# Shaping a minibinder for a CpcD-like domain

The target, a CpcD-like domain-containing protein from Nostocales, mixes greasy and aromatic side chains with charged ones. A binder has to cover nonpolar surface without leaving polar groups buried and unpaired. Nothing here has been made or tested: all structures and binding effects are predictions.

Target sequence: MTYLQALAEFFAWTFPWWGVCHLSFEPSSRTIYIHCQTPGRREAILKNATAIANLDIGVDRFIIIQPGYSDITIPHISRNTSF

Starting binder, 93 residues: SIEEAEMRPAKGGLPEEAIRFLRSHSKNNPAARLLYQQVQRIERKEELSEEKKEKIRIYAQEFYILLLAKPNFSDEEYEEKEESIAERIKEIL

Here is the predicted structure of the unmutated complex.
């Protein structure tokens, strides 16, 4: 099982209300792209932004893509003492 | 080439593949062993609060992904992340 397949399974059982999504991973920028396949799901994913930002999985950001809408970038927020 | 995967919504619970992954690592990884034991409590339908069951599912999911994400980290970064998860797992015991 690849890293991205495992991440897709993680999202599928953690956030089933996102609907069908395609994920792609860009290693050079350490970016996960979440392509919304179900209309209206961009905002559902955004509601989970804090949970996504706190994932310690070796990526710097997640980008939510839905055709016809601007991209949403969710940067990784380290849980160590950033305050 | 860019790696791609499709996510399809699933209803509740840990997938059996994630449980098998934790079991296979429990012999040589104390955090995986501890998590697997907690997952088994849910599978046996022990009386656990819904809050505790949810924490177990979340931590098991994060640990599964962390183990697969190991190549994305330096050895030092990975050990730090594994220790962080291990500390959170102790909170549910």
């Amino acid at each position: 099982m690849t890293y991205l397949q495992a991440l897709a399974e993680f999202f599928a059982w953690t956030f089933p209300w996102w609907g069908v999504c395609h994920l792609s991973f860009e290693p050079s920028s350490r970016t996960i792209y979440i392509h919304c396949q179900t209309p209206g799901r961009r905002e559902a994913i955004l509601k989970n932004a804090t949970a996504i930002a706190n994932l310690d999985i070796g990526v710097d950001r997640f980008i939510i893509i839905q055709p016809g809408y601007s991209d949403i970038t969710i940067p990784h927020i380290s849980r160590n003492t950033s305050f | 080439s860019i790696e791609e995967a499709e996510m399809r919504p699933a209803k509740g619970g840990l997938p059996e593949e994630a449980i098998r992954f934790l079991r296979s690592h429990s012999k040589n990884n104390p955090a995986a062993r501890l998590l697997y034991q907690q997952v088994q409590r849910i599978e046996r339908k022990e009386e656990l609060s819904e809050e505790k069951k949810e924490k177990i599912r979340i931590y098991a999911q994060e640990f599964y992904i962390l183990l697969l994400a190991k190549p994305n980290f330096s050895d030092e970064e990975y050990e730090e992340k594994e220790e962080s998860i291990a500390e959170r797992i102790k909170e549910i015991l």

The starting binder has no reliably predicted position on the target. Every change is made to the binder, and each round is compared with the best design so far.

## Round 1: Y64D and N72D

According to the prediction, Y64D and N72D together make the binder worse at holding the target. Both add negative charge to helix 3, and one removes an aromatic ring. Neither design docks reliably, so contacts cannot explain the loss. Both changes are dropped.

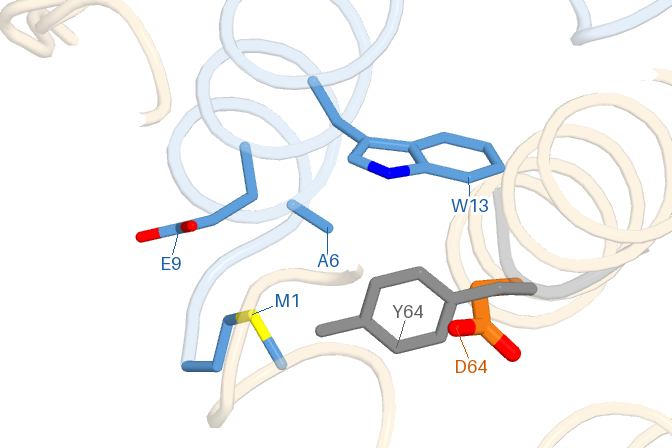
Y64D with target M1, A6, E9 and W13; in close-ups the old side chain is gray, the new one orange and target residues blue. These views use one predicted model apiece and draw its polar contacts as dashes; a bond that most other predictions lack is treated as absent in the text.

## Round 2: E6Q

The E6Q change is predicted to be neutral for binding. It removes a charge from strand 1 while keeping the side chain's length. Docking remains uncertain, and glutamate stays.

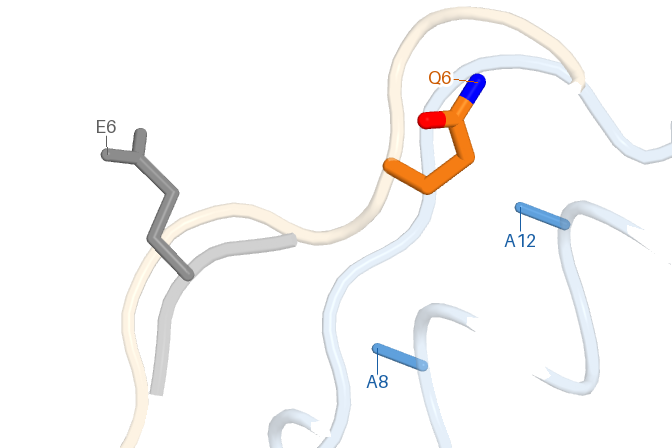
E6Q with target A8 and A12, the old binder laid onto the new pose.

## Round 3: E4N

The computed effect of E4N on binding is neutral. A shorter, uncharged side chain in strand 1 still leaves the binder without a settled position, and it is not kept.

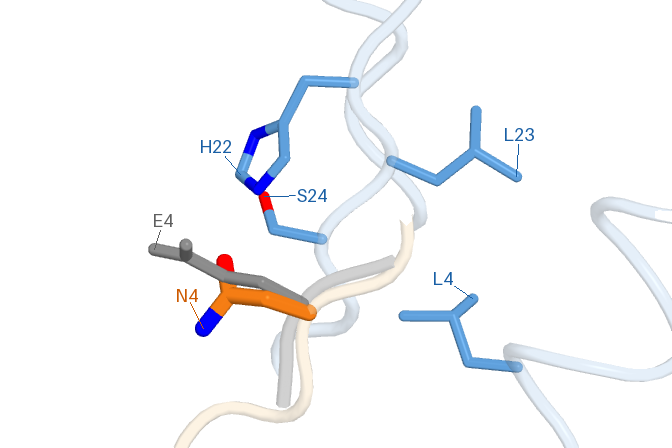
E4N with target L4, H22, L23 and S24.

## Round 4: E17D

In the model, E17D leaves the binder no better or worse at holding the target. This helix 1 side chain shortens but keeps its charge. There is still no dependable interface to read, and the change is dropped.

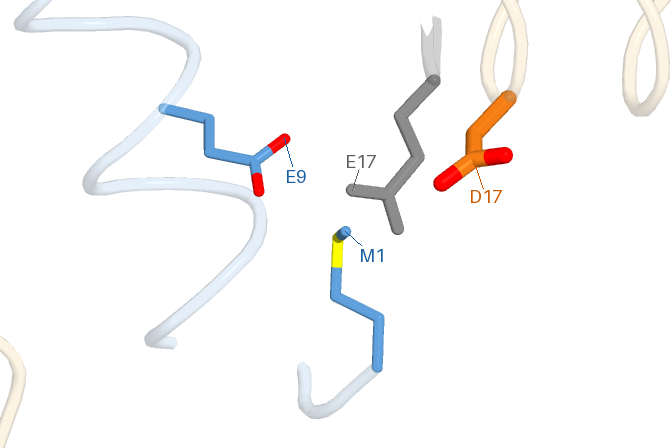
E17D with target M1 and E9.

## Round 5: L68A

The L68A change is modelled as neutral for binding. It trims nonpolar bulk from helix 3, but with both designs docked so uncertainly, the tie says little about this position. Leucine stays.

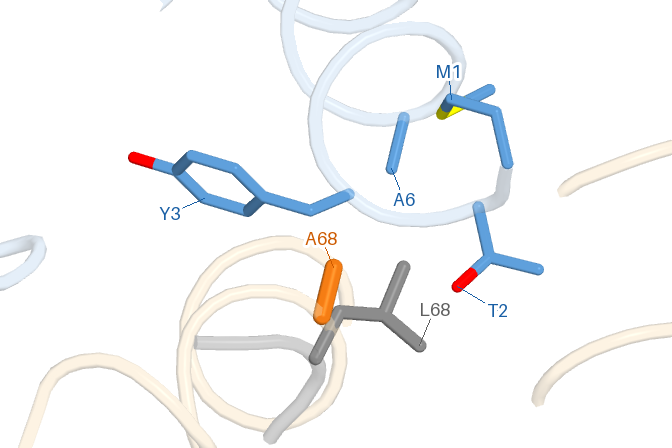
L68A with target M1, T2, Y3 and A6.

## Round 6: P15E

The predicted effect of P15E on binding is strongly positive. The binder now takes a defined position, although its new E15, in helix 1, makes no consistent contact with the target. The benefit is probably indirect: replacing proline frees the backbone and restores an amide hydrogen, which may let the neighbouring loop settle. This becomes the best design so far.

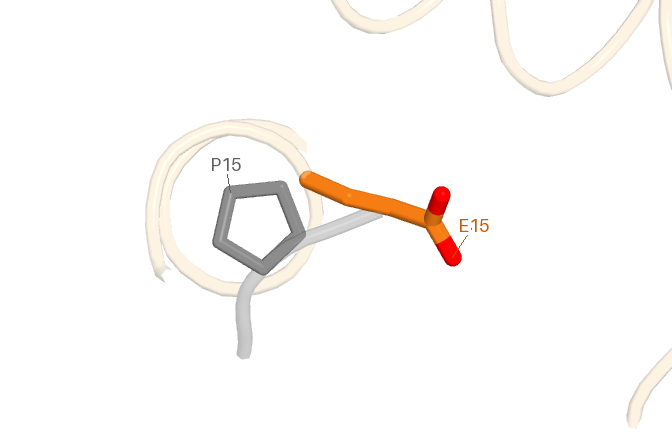
P15E, the old binder laid onto the new pose, with no target residue close enough to draw.

## Round 7: E17K

According to the prediction, E17K makes the binder no better or worse at holding the target. In helix 1, glutamate only grazes target M1, whereas lysine rests against it. Elsewhere, binder A10 reaches target W13, binder I58 loses target F10, and binder E62 hydrogen-bonds to the backbone of target D56 while nearing its like charge. These shifts may cancel, and the change is dropped.

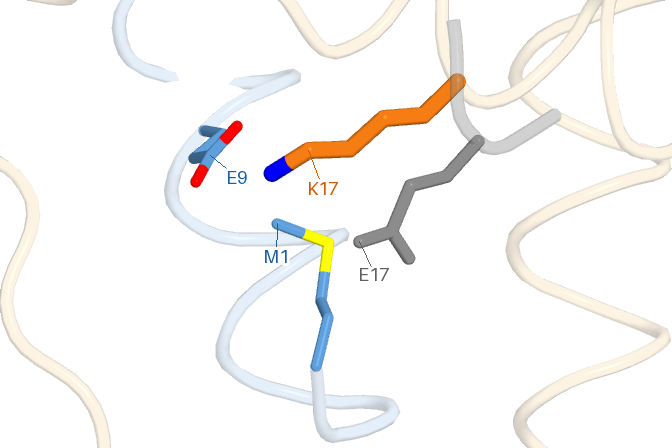
E17K with target M1 and E9.

## Round 8: I65V and N72Y

Together, I65V and N72Y are predicted to be neutral for binding. Both lie in helix 3. Valine keeps isoleucine's contacts with target Y3, A6, L7 and I57 but loses F10. Tyrosine retains asparagine's contact with target F25 and the backbone hydrogen bond to target R30, and adds target Y3 and P27. One change may offset the other, but neither is tried alone or kept.

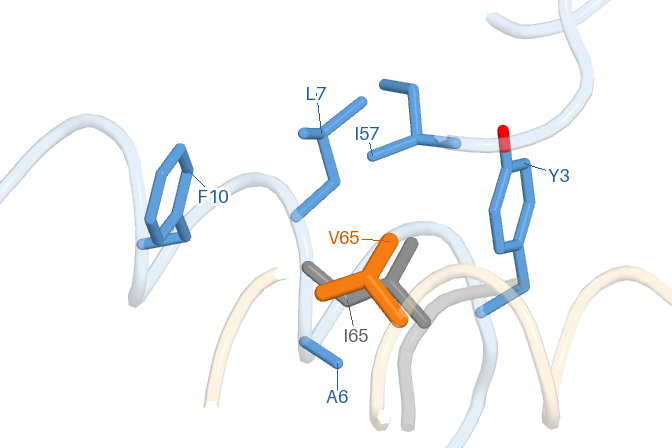
I65V with target Y3, A6, L7, F10 and I57.

## Round 9: A69L

The modelled effect of A69L on binding is neutral. In helix 3, alanine touches target Y3, and leucine extends to target F25 and G58 as well. Binder L66 gains target I57, while binder S84 loses its hydrogen bond to target D56. The extra nonpolar contact brings no net benefit, so alanine stays.

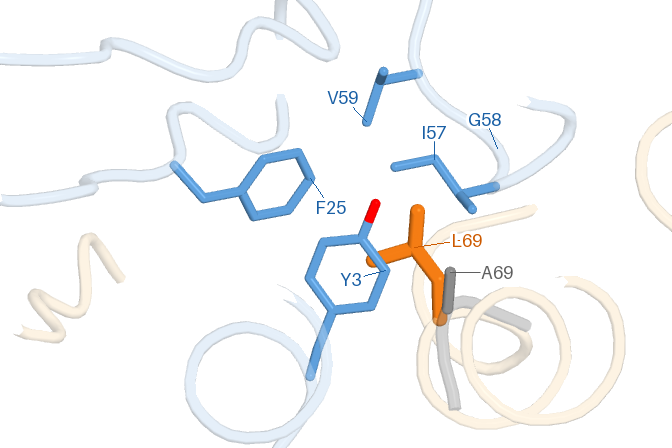
A69L with target Y3, F25, I57, G58 and V59.

## Round 10: A10K and E77S

According to the prediction, A10K and E77S make the binder far worse at holding the target. Beforehand, binder A10 in the loop brushes target E9, and binder E77 in helix 4 forms a salt bridge with target R30. Afterwards, reliable docking is gone. Serine cannot replace that charge pair, a plausible cause, but the bulkier lysine could also be responsible. Both are dropped.

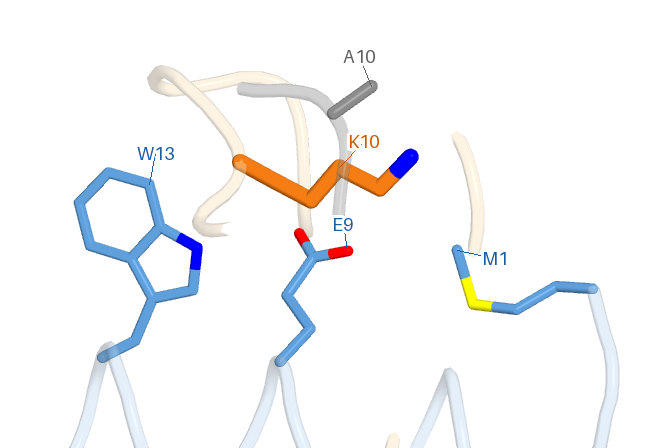
A10K with target M1, E9 and W13, the variant laid onto the earlier design's pose.

## Round 11: P9E

The P9E change is computed to be neutral for binding. Neither residue at this loop position holds a contact with the target. Binder L14 gains target M1, and binder E62 again bonds to the backbone of target D56, close to its like charge. Proline stays.

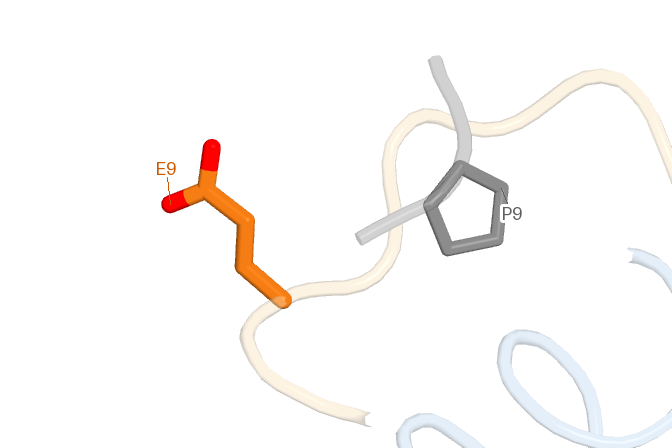
P9E, the old binder laid onto the new pose, with no target residue close enough to draw.

## Round 12: F73L

The predicted effect of F73L on binding is positive. Both side chains, in the loop after helix 3, lie against target R30 and G58. Elsewhere, the backbone of binder G13 gains a hydrogen bond to target E9, and the L14 and E62 contacts of round 11 return. The smaller leucine may let the binder seat more comfortably. It joins P15E in the best design so far.

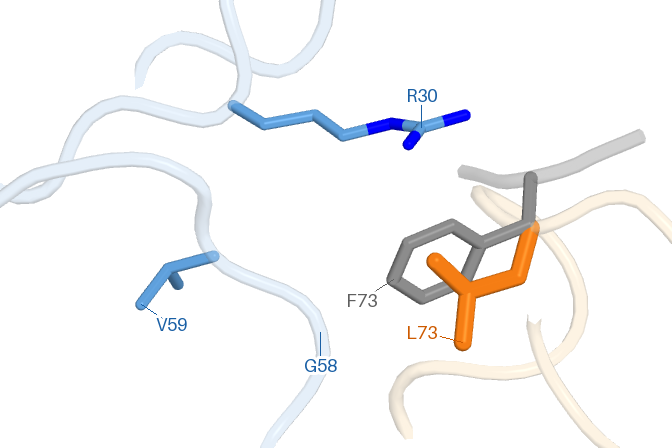
F73L with target R30, G58 and V59.

## Round 13: S1W

In the model, S1W makes the binder worse at holding the target. The N-terminal serine skims target P27, while tryptophan finds no lasting partner. The large ring may simply stay exposed, though the contacts explain little here. Serine stays.

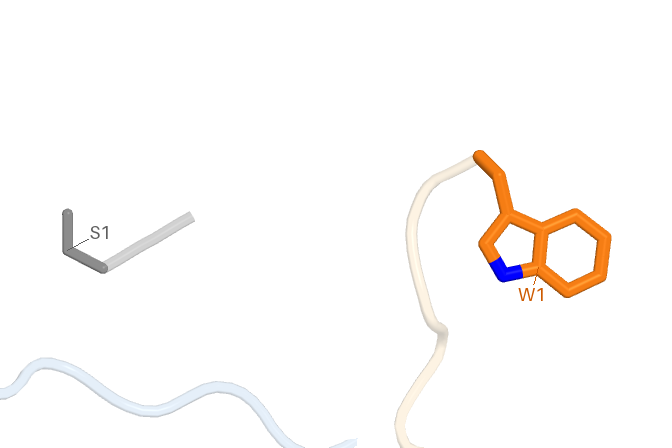
S1W, the old binder laid onto the new pose, with no target residue close enough to draw.

## Round 14: K81R

The K81R change is predicted to be neutral for binding. Both helix 4 side chains lean on target D56. Arginine trades lysine's hydrogen bond to target H76 for a salt bridge with target D60, but also approaches the positive target R30. The trade appears even, and lysine stays.

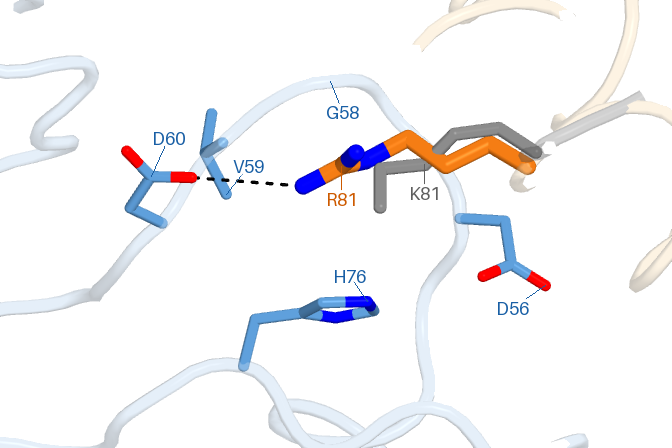
K81R with target D56, G58, V59, D60 and H76.

## Round 15: A69G and R88K

The computed effect of A69G with R88K on binding is positive. In helix 3, glycine gives up most of alanine's contact with target Y3, while nearby binder N72 gains target F25. In helix 4, lysine keeps arginine's salt bridge with target D56 and its contact with target R79. It also adds a hydrogen bond to the backbone of target N54 and no longer brings its charge close to that of R79. Relief of repulsion may help, but credit cannot be divided between the changes. Both are carried forward.

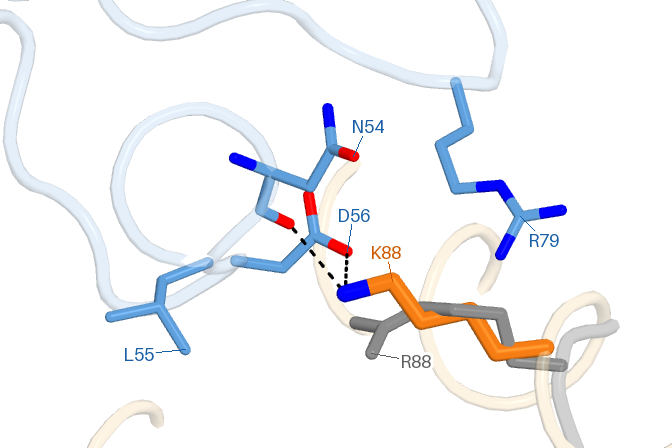
R88K with target N54, L55, D56 and R79.

## Round 16: E6D

According to the prediction, E6D leaves the binder no better or worse at holding the target. In strand 1, glutamate lies against target V20, whereas aspartate touches and hydrogen-bonds to target H22. One contact seems to substitute for another, and glutamate stays.

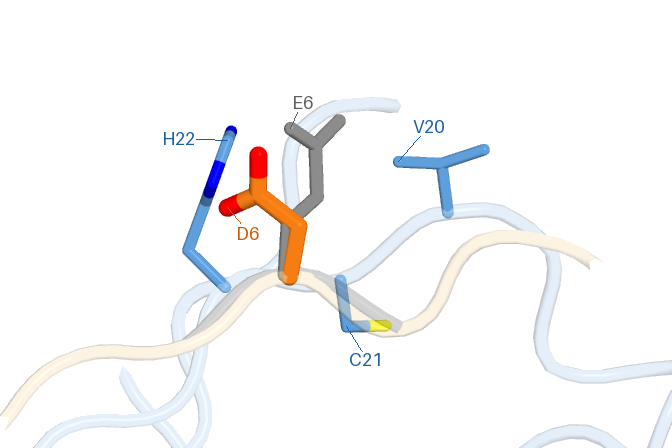
E6D with target V20, C21 and H22.

## Round 17: R57E

The R57E change is predicted to hurt binding. In helix 3, arginine has no consistent target partner, while glutamate touches target W13. However, binder G13 and L14 lose their backbone hydrogen bonds to target E9, binder L14 leaves target A6, and binder E15 moves near the like charge of target E9. Reversing the charge may unsettle the loop beside this acidic spot. Arginine stays.

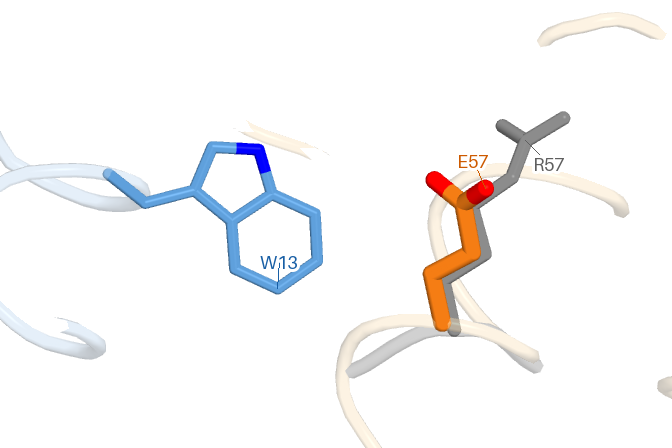
R57E with target W13.

## Round 18: E3F and R8P

The modelled effect of E3F with R8P on binding is positive. In strand 1, phenylalanine gives up glutamate's hydrogen bonds to target T2 and the backbone of target L4, along with its packing against L4. It keeps the backbone pairing with target F25 and settles against target P27. In the loop, arginine only grazes target A12, while proline nestles against target A8, E9 and A12.

Elsewhere, binder E6 gains target H22, binder K11 gains target W13, and binder M7 loses target L23. Better nonpolar fit or a stiffer loop could explain the gain, but neither change is isolated. Both are kept.

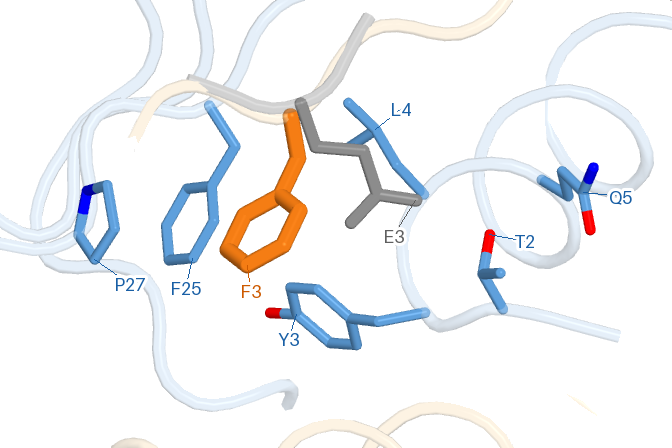
E3F with target T2, Y3, L4, Q5, F25 and P27.

## What this target wants

The best design overall carries E3F, R8P, P15E, A69G, F73L and R88K. It is predicted to bind far better than the start, with a confidently modelled interface.

Final sequence: SIFEAEMPPAKGGLEEEAIRFLRSHSKNNPAARLLYQQVQRIERKEELSEEKKEKIRIYAQEFYILLLGKPNLSDEEYEEKEESIAEKIKEIL

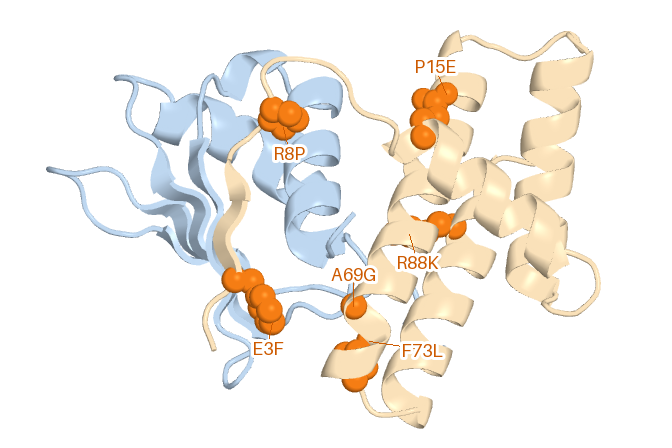
The final complex, with the target pale blue, the binder pale orange and side chains that differ from the start as orange spheres.

The predictions favor a binder that extends the target's sheet: the backbones of binder F3, A5 and M7 pair with target F25, L23 and C21, while binder E4 and E6 hydrogen-bond to target H22.

They also favor nonpolar cover for the target's greasy face. Binder M7 meets target F11 and W18, P8 meets target A8 and A12, and L14, I58, I65 and L68 share the patch around target Y3, A6 and F10. The binder's loop backbone supplies hydrogen bonds to target E9.

Helix 4 provides complementary polar groups: acids at binder 77 and 91 for target R30 and R79, and binder K81, S84 and K88 around target D56. Many of these positions were never varied, so their roles rest on the modelled structure alone.

The predictions prefer glutamate to proline at binder 15 and leucine to phenylalanine at 73. They argue against an acid at 57, tryptophan at 1, and the pairs Y64D with N72D and A10K with E77S. Extra contact alone does not ensure better predicted binding, and a residue that never touches the target can matter greatly.